Side-chain changes in a minibinder for ATP synthase subunit delta

The starting design is a 66-residue minibinder that lays its third helix against a helical surface of its target, ATP synthase subunit delta from Alphaproteobacteria.

Target sequence: MTSATQGSTGLAERYATALFELAEADKALDEVAAELKQLQELIQASGDLQRLIRSPVISRADQCRAIEAILKHLGVRDLTRRFVGLVAHNRRLFALPIIIDAFSRRLARDRGETTAEVTSAKPLTSDQLASIAAALKQVDGTQVSLTTRTDPELLGGLVVKIGSRMIDSSLRTKLLRLSFAIKGIG

Starting design: ESIFDRGPAVKEVIKDPEGKKLFEKFKKKVIKYAKKNGLSLDDPKVREYFIFRLISILDEYLDKNQ

Folding the sequences together gives this model.
């Protein structure tokens, strides 16, 4: 399970990163994102399309022709059309939904939606979570999405992890002060 | 600097001797494509060709190692 799941995720991340780089260079990230979402919705609504991208008995040539026709009907830009054509040509059309998800996640991260994980010894209230989010937004300047964890073995305070990036000293200081305020409640 | 020197995908490919051989062959194809079409290496069409071909090479490389 882990190896197969990681293999599909790695493939999707590589294709999504490639498309993101090209769309960013063309200043067309929003347009490409909207086109991919439109295609994903069509896939979700159509059993025939789901069979097209997943069936082992449909030839690569037939997959390429069919997806090209669909993209022409949707009126997507040339970059999107050529990218999906590449996915089909490389026999990876089955992964198209996962690739779209990876692109959307990459775009959300690029647009300043920062994910922060907050670990505390006791469950945090809604008011405490709002205070943490506001403090992080004030320091970081971007919208912050919080994920919480409770770890009873934590010796006190809060542990805040923001993606994979290091927290600078000014942010660390402000989070420490907030940590003390919250601990005094509990 | 050079489009050939960018990105973590390039770094992963060139760590393995077989990957490095594929990458060098690939670089020659990208340069040939740019020359054939009268394009500089900074041209968006060359960038797209480079990135599309790089992904295809990564897929071929990973299939061989499975």
């Amino acid at each position: 399970m882990t190896s197969a799941t990681q293999g599909s995720t790695g493939l999707a991340e590589r294709y999504a990163t490639a498309l993101f780089e090209l769309a960013e260079a063309d200043k067309a990230l929003d347009e490409v994102a909207a086109e991919l979402k439109q295609l994903q919705e069509l896939i979700q609504a159509s059993g025939d399309l789901q069979r097209l991208i997943r069936s082992p008995v449909i030839s690569r040539a037939d997959q390429c022709r069919a997806i090209e026709a669909i993209l022409k009907h949707l009126g997507v830009r040339d970059l999107t059309r050529r990218f999906v054509g590449l996915v089909a040509h490389n026999r990876r059309l089955f992964a198209l939904p996962i690739i779209i998800d990876a692109f959307s996640r990459r775009l959300a991260r690029d647009r300043g939606e920062t994910t922060a994980e907050v670990t505390s010894a006791k469950p945090l209230t809604s008011d405490q979570l709002a205070s943490i989010a506001a403090a992080l937004k004030q320091v970081d300047g971007t919208q912050v999405s919080l994920t919480t964890r409770t770890d009873p073995e934590l010796l006190g305070g809060l542990v805040v992890k923001i993606g994979s990036r290091m927290i600078d000293s000014s942010l660390r200081t402000k989070l420490l002060r907030l940590s003390f305020a919250i601990k005094g409640i509990g | 600097e050079s489009i050939f020197d960018r990105g973590p995908a390039v770094k992963e490919v060139i760590k393995d001797p077989e990957g490095k051989k594929l990458f060098e062959k690939f670089k020659k194809k990208v340069i040939k494509y740019a020359k054939k079409n009268g394009l500089s290496l900074d041209d968006p069409k060359v960038r797209e060709y480079f990135i599309f071909r790089l992904i295809s090479i990564l897929d071929e490389y990973l299939d061989k190692n499975q």

At one end of that helix, binder R47 and E48 rest on target L22, and E48 forms a salt bridge with target R82. In the middle, binder I51, F52 and I55 cover a patch made of target R14, Y15, A18, L22, R82, F83 and L86. Further along, binder S56 hydrogen-bonds to target N90 and binder D59 to target Y15. Binder D59 and D63 pair with target R92, and binder L62 lies against target R14.

All structures and binding effects described here come from computation, not experiment.

1. Q: What do K25E and S56I do to the starting design? A: The design ranks far worse. Binder K25, on helix 2, has no steady target contact, while isoleucine at 56 lacks the hydroxyl that bonds to target N90. That loss is a plausible cause, but the variant cannot be placed reliably, and the two effects cannot be separated.

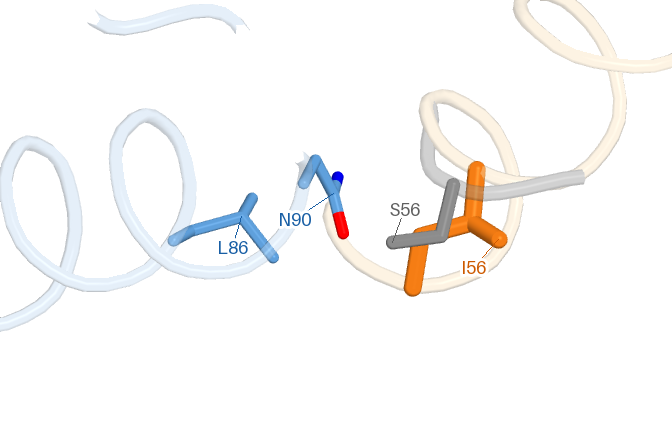
S56I beside target L86 and N90, with the old side chain gray, the new one orange and target residues blue. The close-ups each come from a single predicted structure, whose polar contacts are dashed; the description keeps to bonds found in a majority of the models.

2. Q: How does the starting design respond to F52Q and I55V? A: Predicted binding is greatly reduced, and no dependable complex emerges. Glutamine puts a polar amide where binder F52 meets target L22, F83 and L86, and valine shortens the side chain facing target Y15 and A18. Both probably erode the nonpolar packing.

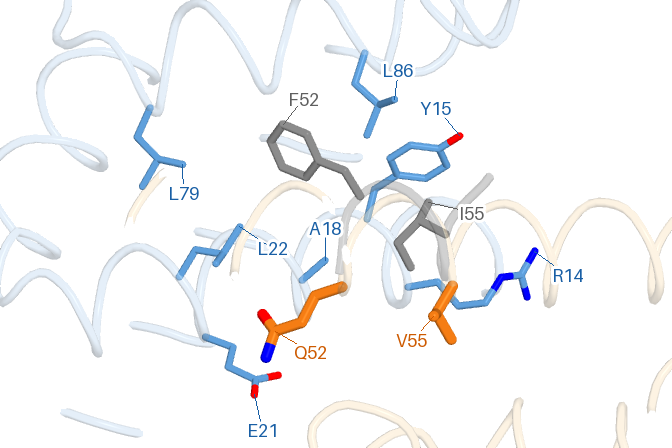
F52Q and I55V overlaid on the earlier pose, near target Y15, A18, L22 and L86.

3. Q: What happens with I55L and I57M? A: This design ranks better and becomes the current lead. Binder L55 keeps the contacts with target R14, Y15 and A18 and also reaches L86, while binder D59 gains a salt bridge to target R14. Position 57 makes no steady contact before or after, so leucine's different branching is the likelier explanation, though it is not tested alone.

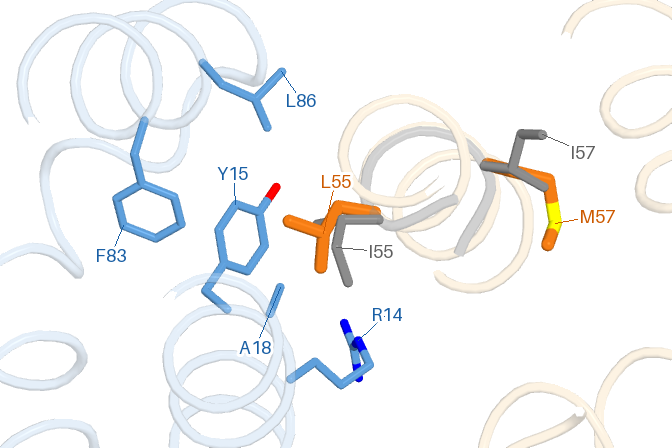
I55L and I57M, with target R14, Y15, A18, F83 and L86.

4. Q: How do Y33F and L54R fare? A: Predicted binding is improved, and both changes join the current lead. Binder position 33, on helix 2, stays off the interface. Binder R54 grazes target E21, where leucine had no steady contact, and binder R47 gains a salt bridge to that glutamate. More positive charge near it may help, but Y33F could also contribute.

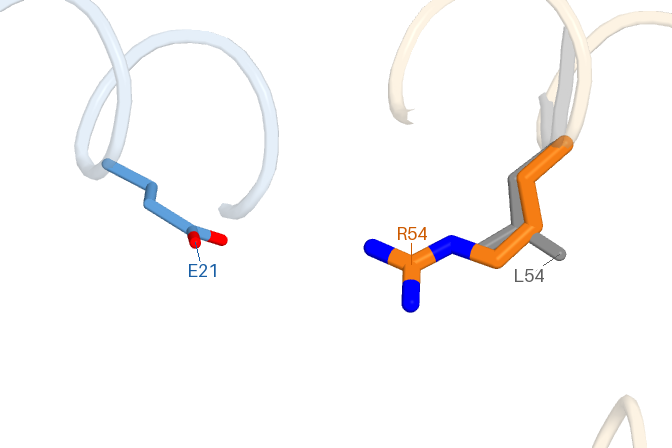
L54R beside target E21.

5. Q: What follows from E48P and D59S? A: The pair is predicted to weaken binding sharply, leaving the binder's placement uncertain. Proline cannot pair with target R82 and tends to distort helices. Serine lacks the charge that links binder D59 to target R14 and R92. Either loss could account for the result.

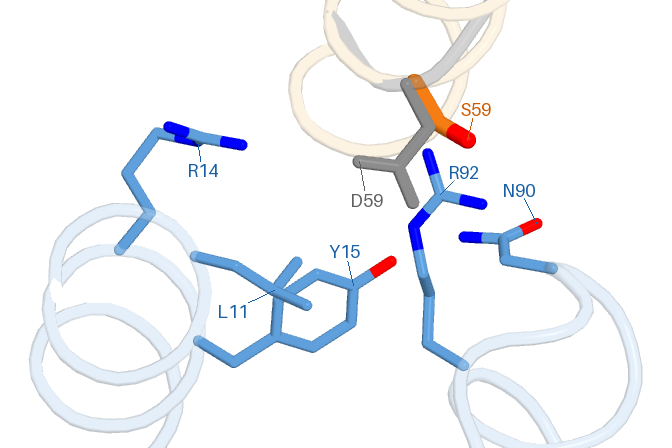
D59S overlaid on the earlier pose, near target R14, Y15 and R92.

6. Q: Where does a design with L55D and S56N rank? A: It ranks far worse than the current lead, with no trustworthy bound arrangement. Aspartate brings a charge to where binder L55 nestles against target Y15, A18 and L86, which is probably costly. Asparagine can hydrogen-bond, but may not meet target N90 as the smaller serine does.

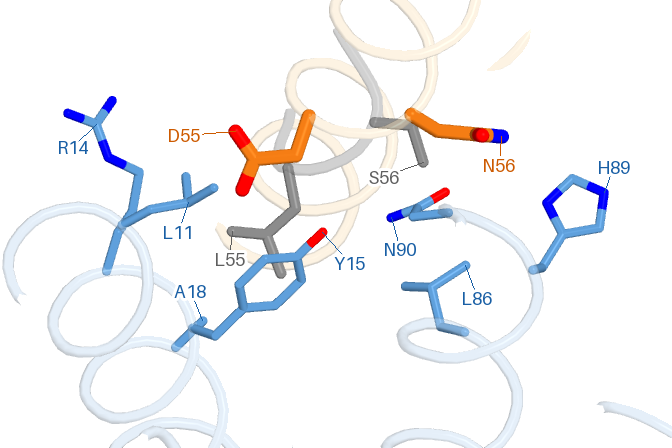
L55D and S56N, with target Y15, A18, L86 and N90.

7. Q: What is the effect of I51N with S56M? A: Predicted binding falls steeply. Binder I51 covers target A18 and L22, a nonpolar surface that likely suits asparagine poorly, and methionine cannot reproduce serine's bond to target N90. These are inferences from the current lead, since the variant has no reliable pose.

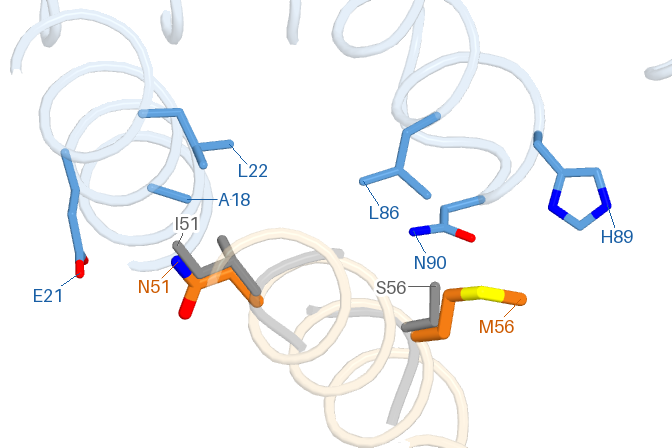
I51N and S56M overlaid on the earlier pose, near target A18, L22, L86 and N90.

8. Q: What about R47N and I51K? A: The design ranks far worse and finds no clear seat on the target. Asparagine gives up binder R47's salt bridge to target E21, and lysine introduces a charge over target A18 and L22. As in design 7, losing the hydrophobic side chain at 51 may be the problem.

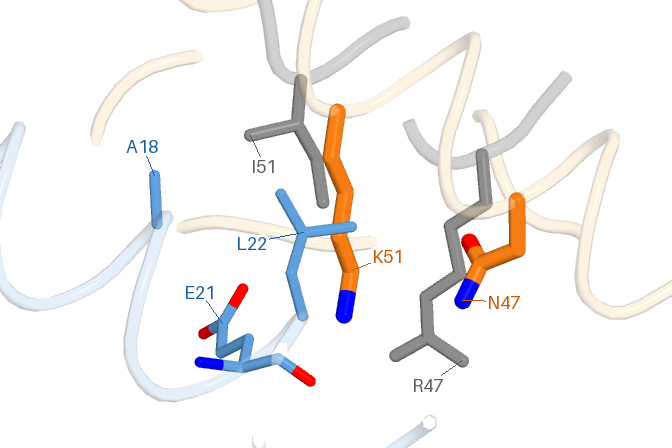
I51K and R47N, with target A18, E21 and L22.

9. Q: How do E48L and S56H affect the current lead? A: They are predicted to weaken binding greatly, and the complex is not modelled with confidence. Leucine might still touch target L22 but cannot form a salt bridge with target R82. Histidine's ring may be too bulky where binder S56 meets target N90.

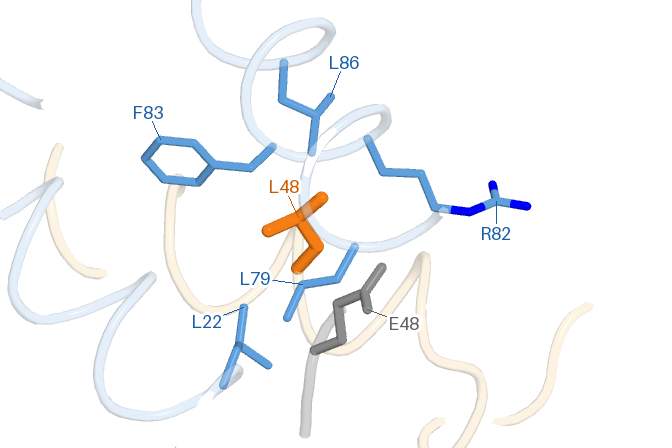
E48L among target L22, L79, R82, F83 and L86.

10. Q: What comes of L58W and D59F? A: Predicted binding is much reduced, with no convincing placement. Binder L58 only brushes target R14, whereas D59 pairs with target R14 and R92 and hydrogen-bonds to Y15. Phenylalanine can make none of those polar links, a likely cause, although tryptophan's bulk may add to it.

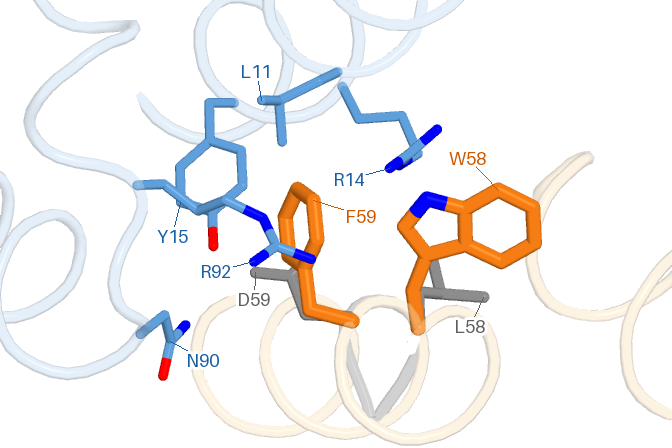
D59F and L58W overlaid on the earlier pose, near target R14, Y15 and R92.

11. Q: How does a design with L58Y and L62Y compare? A: Predicted binding is essentially unchanged, so the current lead stays. Both tyrosines lie against target R14, which the leucines only skim. However, the salt bridges from binder R47 to target E21 and binder D59 to target R14 disappear, perhaps cancelling the added packing.

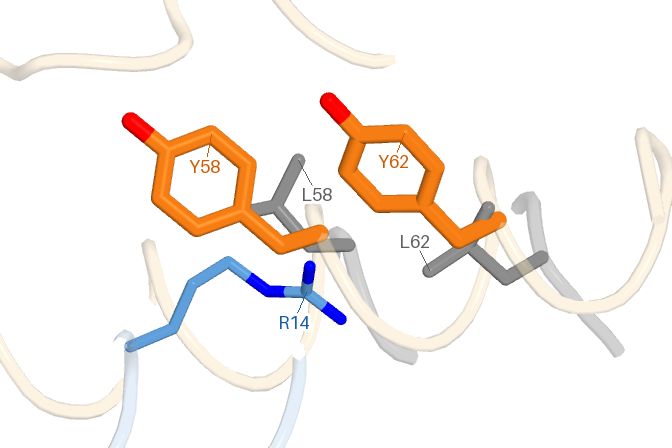
L62Y and L58Y beside target R14.

12. Q: What if L62Y is paired with R47K? A: The design ranks about the same and is not carried forward. Binder Y62 and L58 both settle against target R14, while K47 does not keep arginine's bridge to target E21. These effects may offset each other, or each may be small.

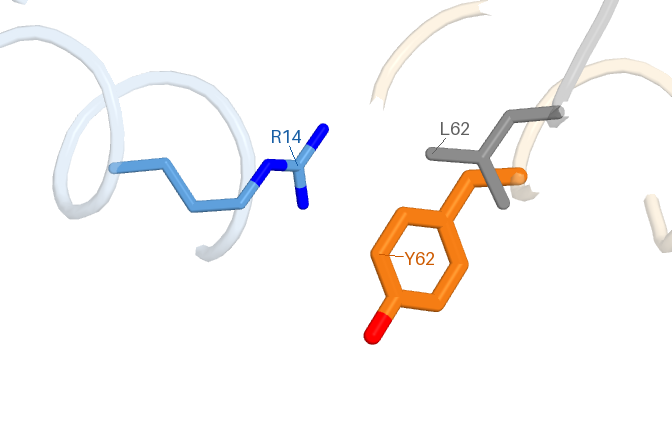
L62Y beside target R14.

13. Q: What do R47I and L55I do together? A: The result ranks far worse. Binder I47 loses the bridge to target E21, and I55 touches target Y15 and A18 but not R14 or L86. Design 12 loses the same bridge with little net effect, which points toward position 55, although isoleucine at 47 may carry its own cost.

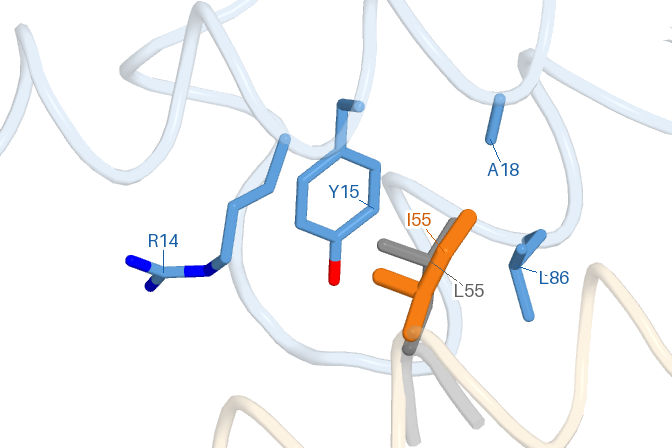
L55I with target R14, Y15, A18 and L86.

14. Q: How does R47K fare alongside L62K? A: The pair is predicted to strengthen binding, and this design becomes the current lead. Binder K47 drops the bridge to target E21 and has no steady contact, while K62 touches target R14 as lightly as leucine did. The contacts do not explain the gain.

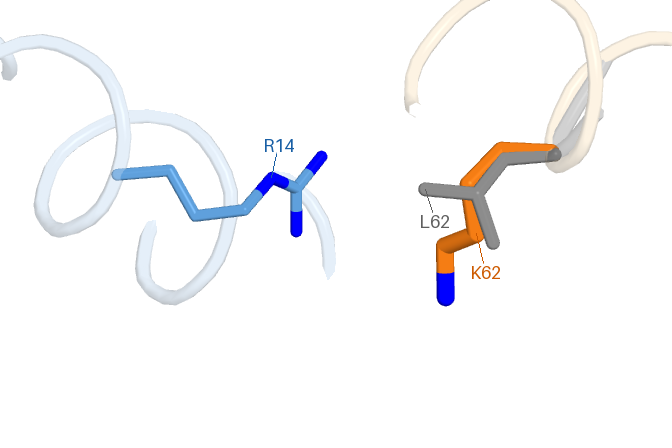
L62K beside target R14.

15. Q: What results from K47R and S56K? A: The design ranks worse, and the current lead stands. Binder R47 now rests on target A25, binder R54 pairs with target E21, and binder L58 leans on target R14. But the bond from position 56 to target N90 is gone, binder F52 loses target R82, and binder L55 loses target L86. These central losses seem to outweigh the gains at the edge.

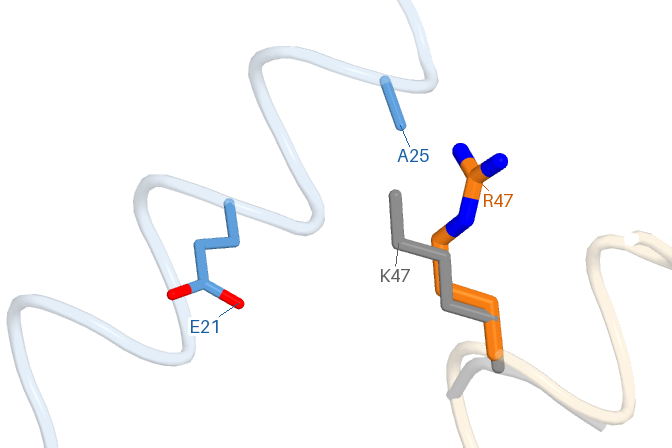
K47R with target E21 and A25.

16. Q: What happens with E48K and F52Q? A: Predicted binding is heavily reduced, and no reliable pose remains. Lysine turns the binder's negative partner for target R82 into a like charge, and glutamine removes the ring lying on target L22, F83 and L86. Repulsion and lost packing may both contribute.

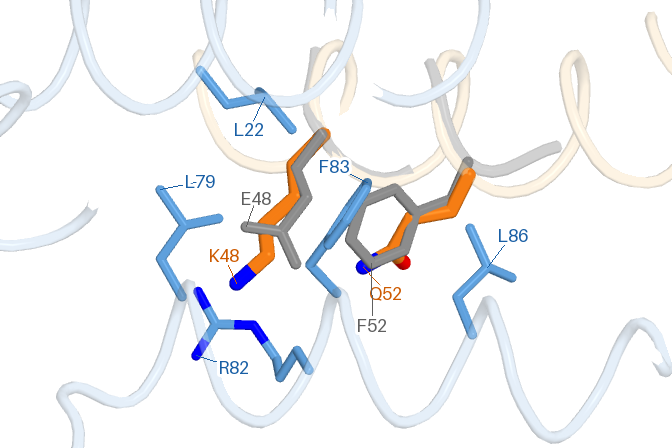
F52Q and E48K overlaid on the earlier pose, near target L22, R82, F83 and L86.

The best design overall is design 14, which carries Y33F, R47K, L54R, I55L, I57M and L62K. It ranks far better than the start, and its interface is predicted with confidence.

Final design: ESIFDRGPAVKEVIKDPEGKKLFEKFKKKVIKFAKKNGLSLDDPKVKEYFIFRRLSMLDEYKDKNQ

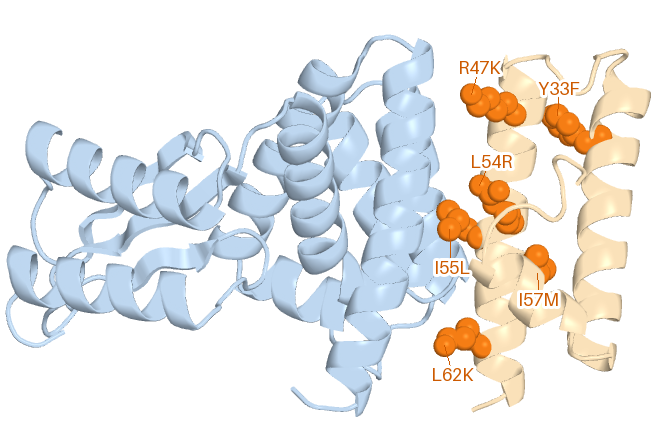
The whole final complex, with the target pale blue, the binder pale orange and side chains that differ from the start as orange spheres.

The predictions favor a binder helix with a hydrophobic center: I51 over target A18 and L22, F52 against target L22, R82, F83 and L86, and L55 reaching from target R14, Y15 and A18 to L86. Around it they favor acidic side chains facing the target's arginines, with binder E48 at target R82, binder D59 at target R14 and R92 (also bonding to Y15), and binder D63, which is never varied, at target R92. A small hydroxyl at binder position 56 appears to suit target N90.

Binder positions 47, 58 and 62 accept some variation, and the best design has lysine at 47 and 62; extra aromatic packing on target R14 brings no net predicted gain. Because the changes come in pairs, preferences at single positions remain inferences. On that basis, the predictions favor avoiding polar or charged residues at binder positions 51, 52 and 55, larger side chains at 56, and loss of the negative charge at 48 or 59.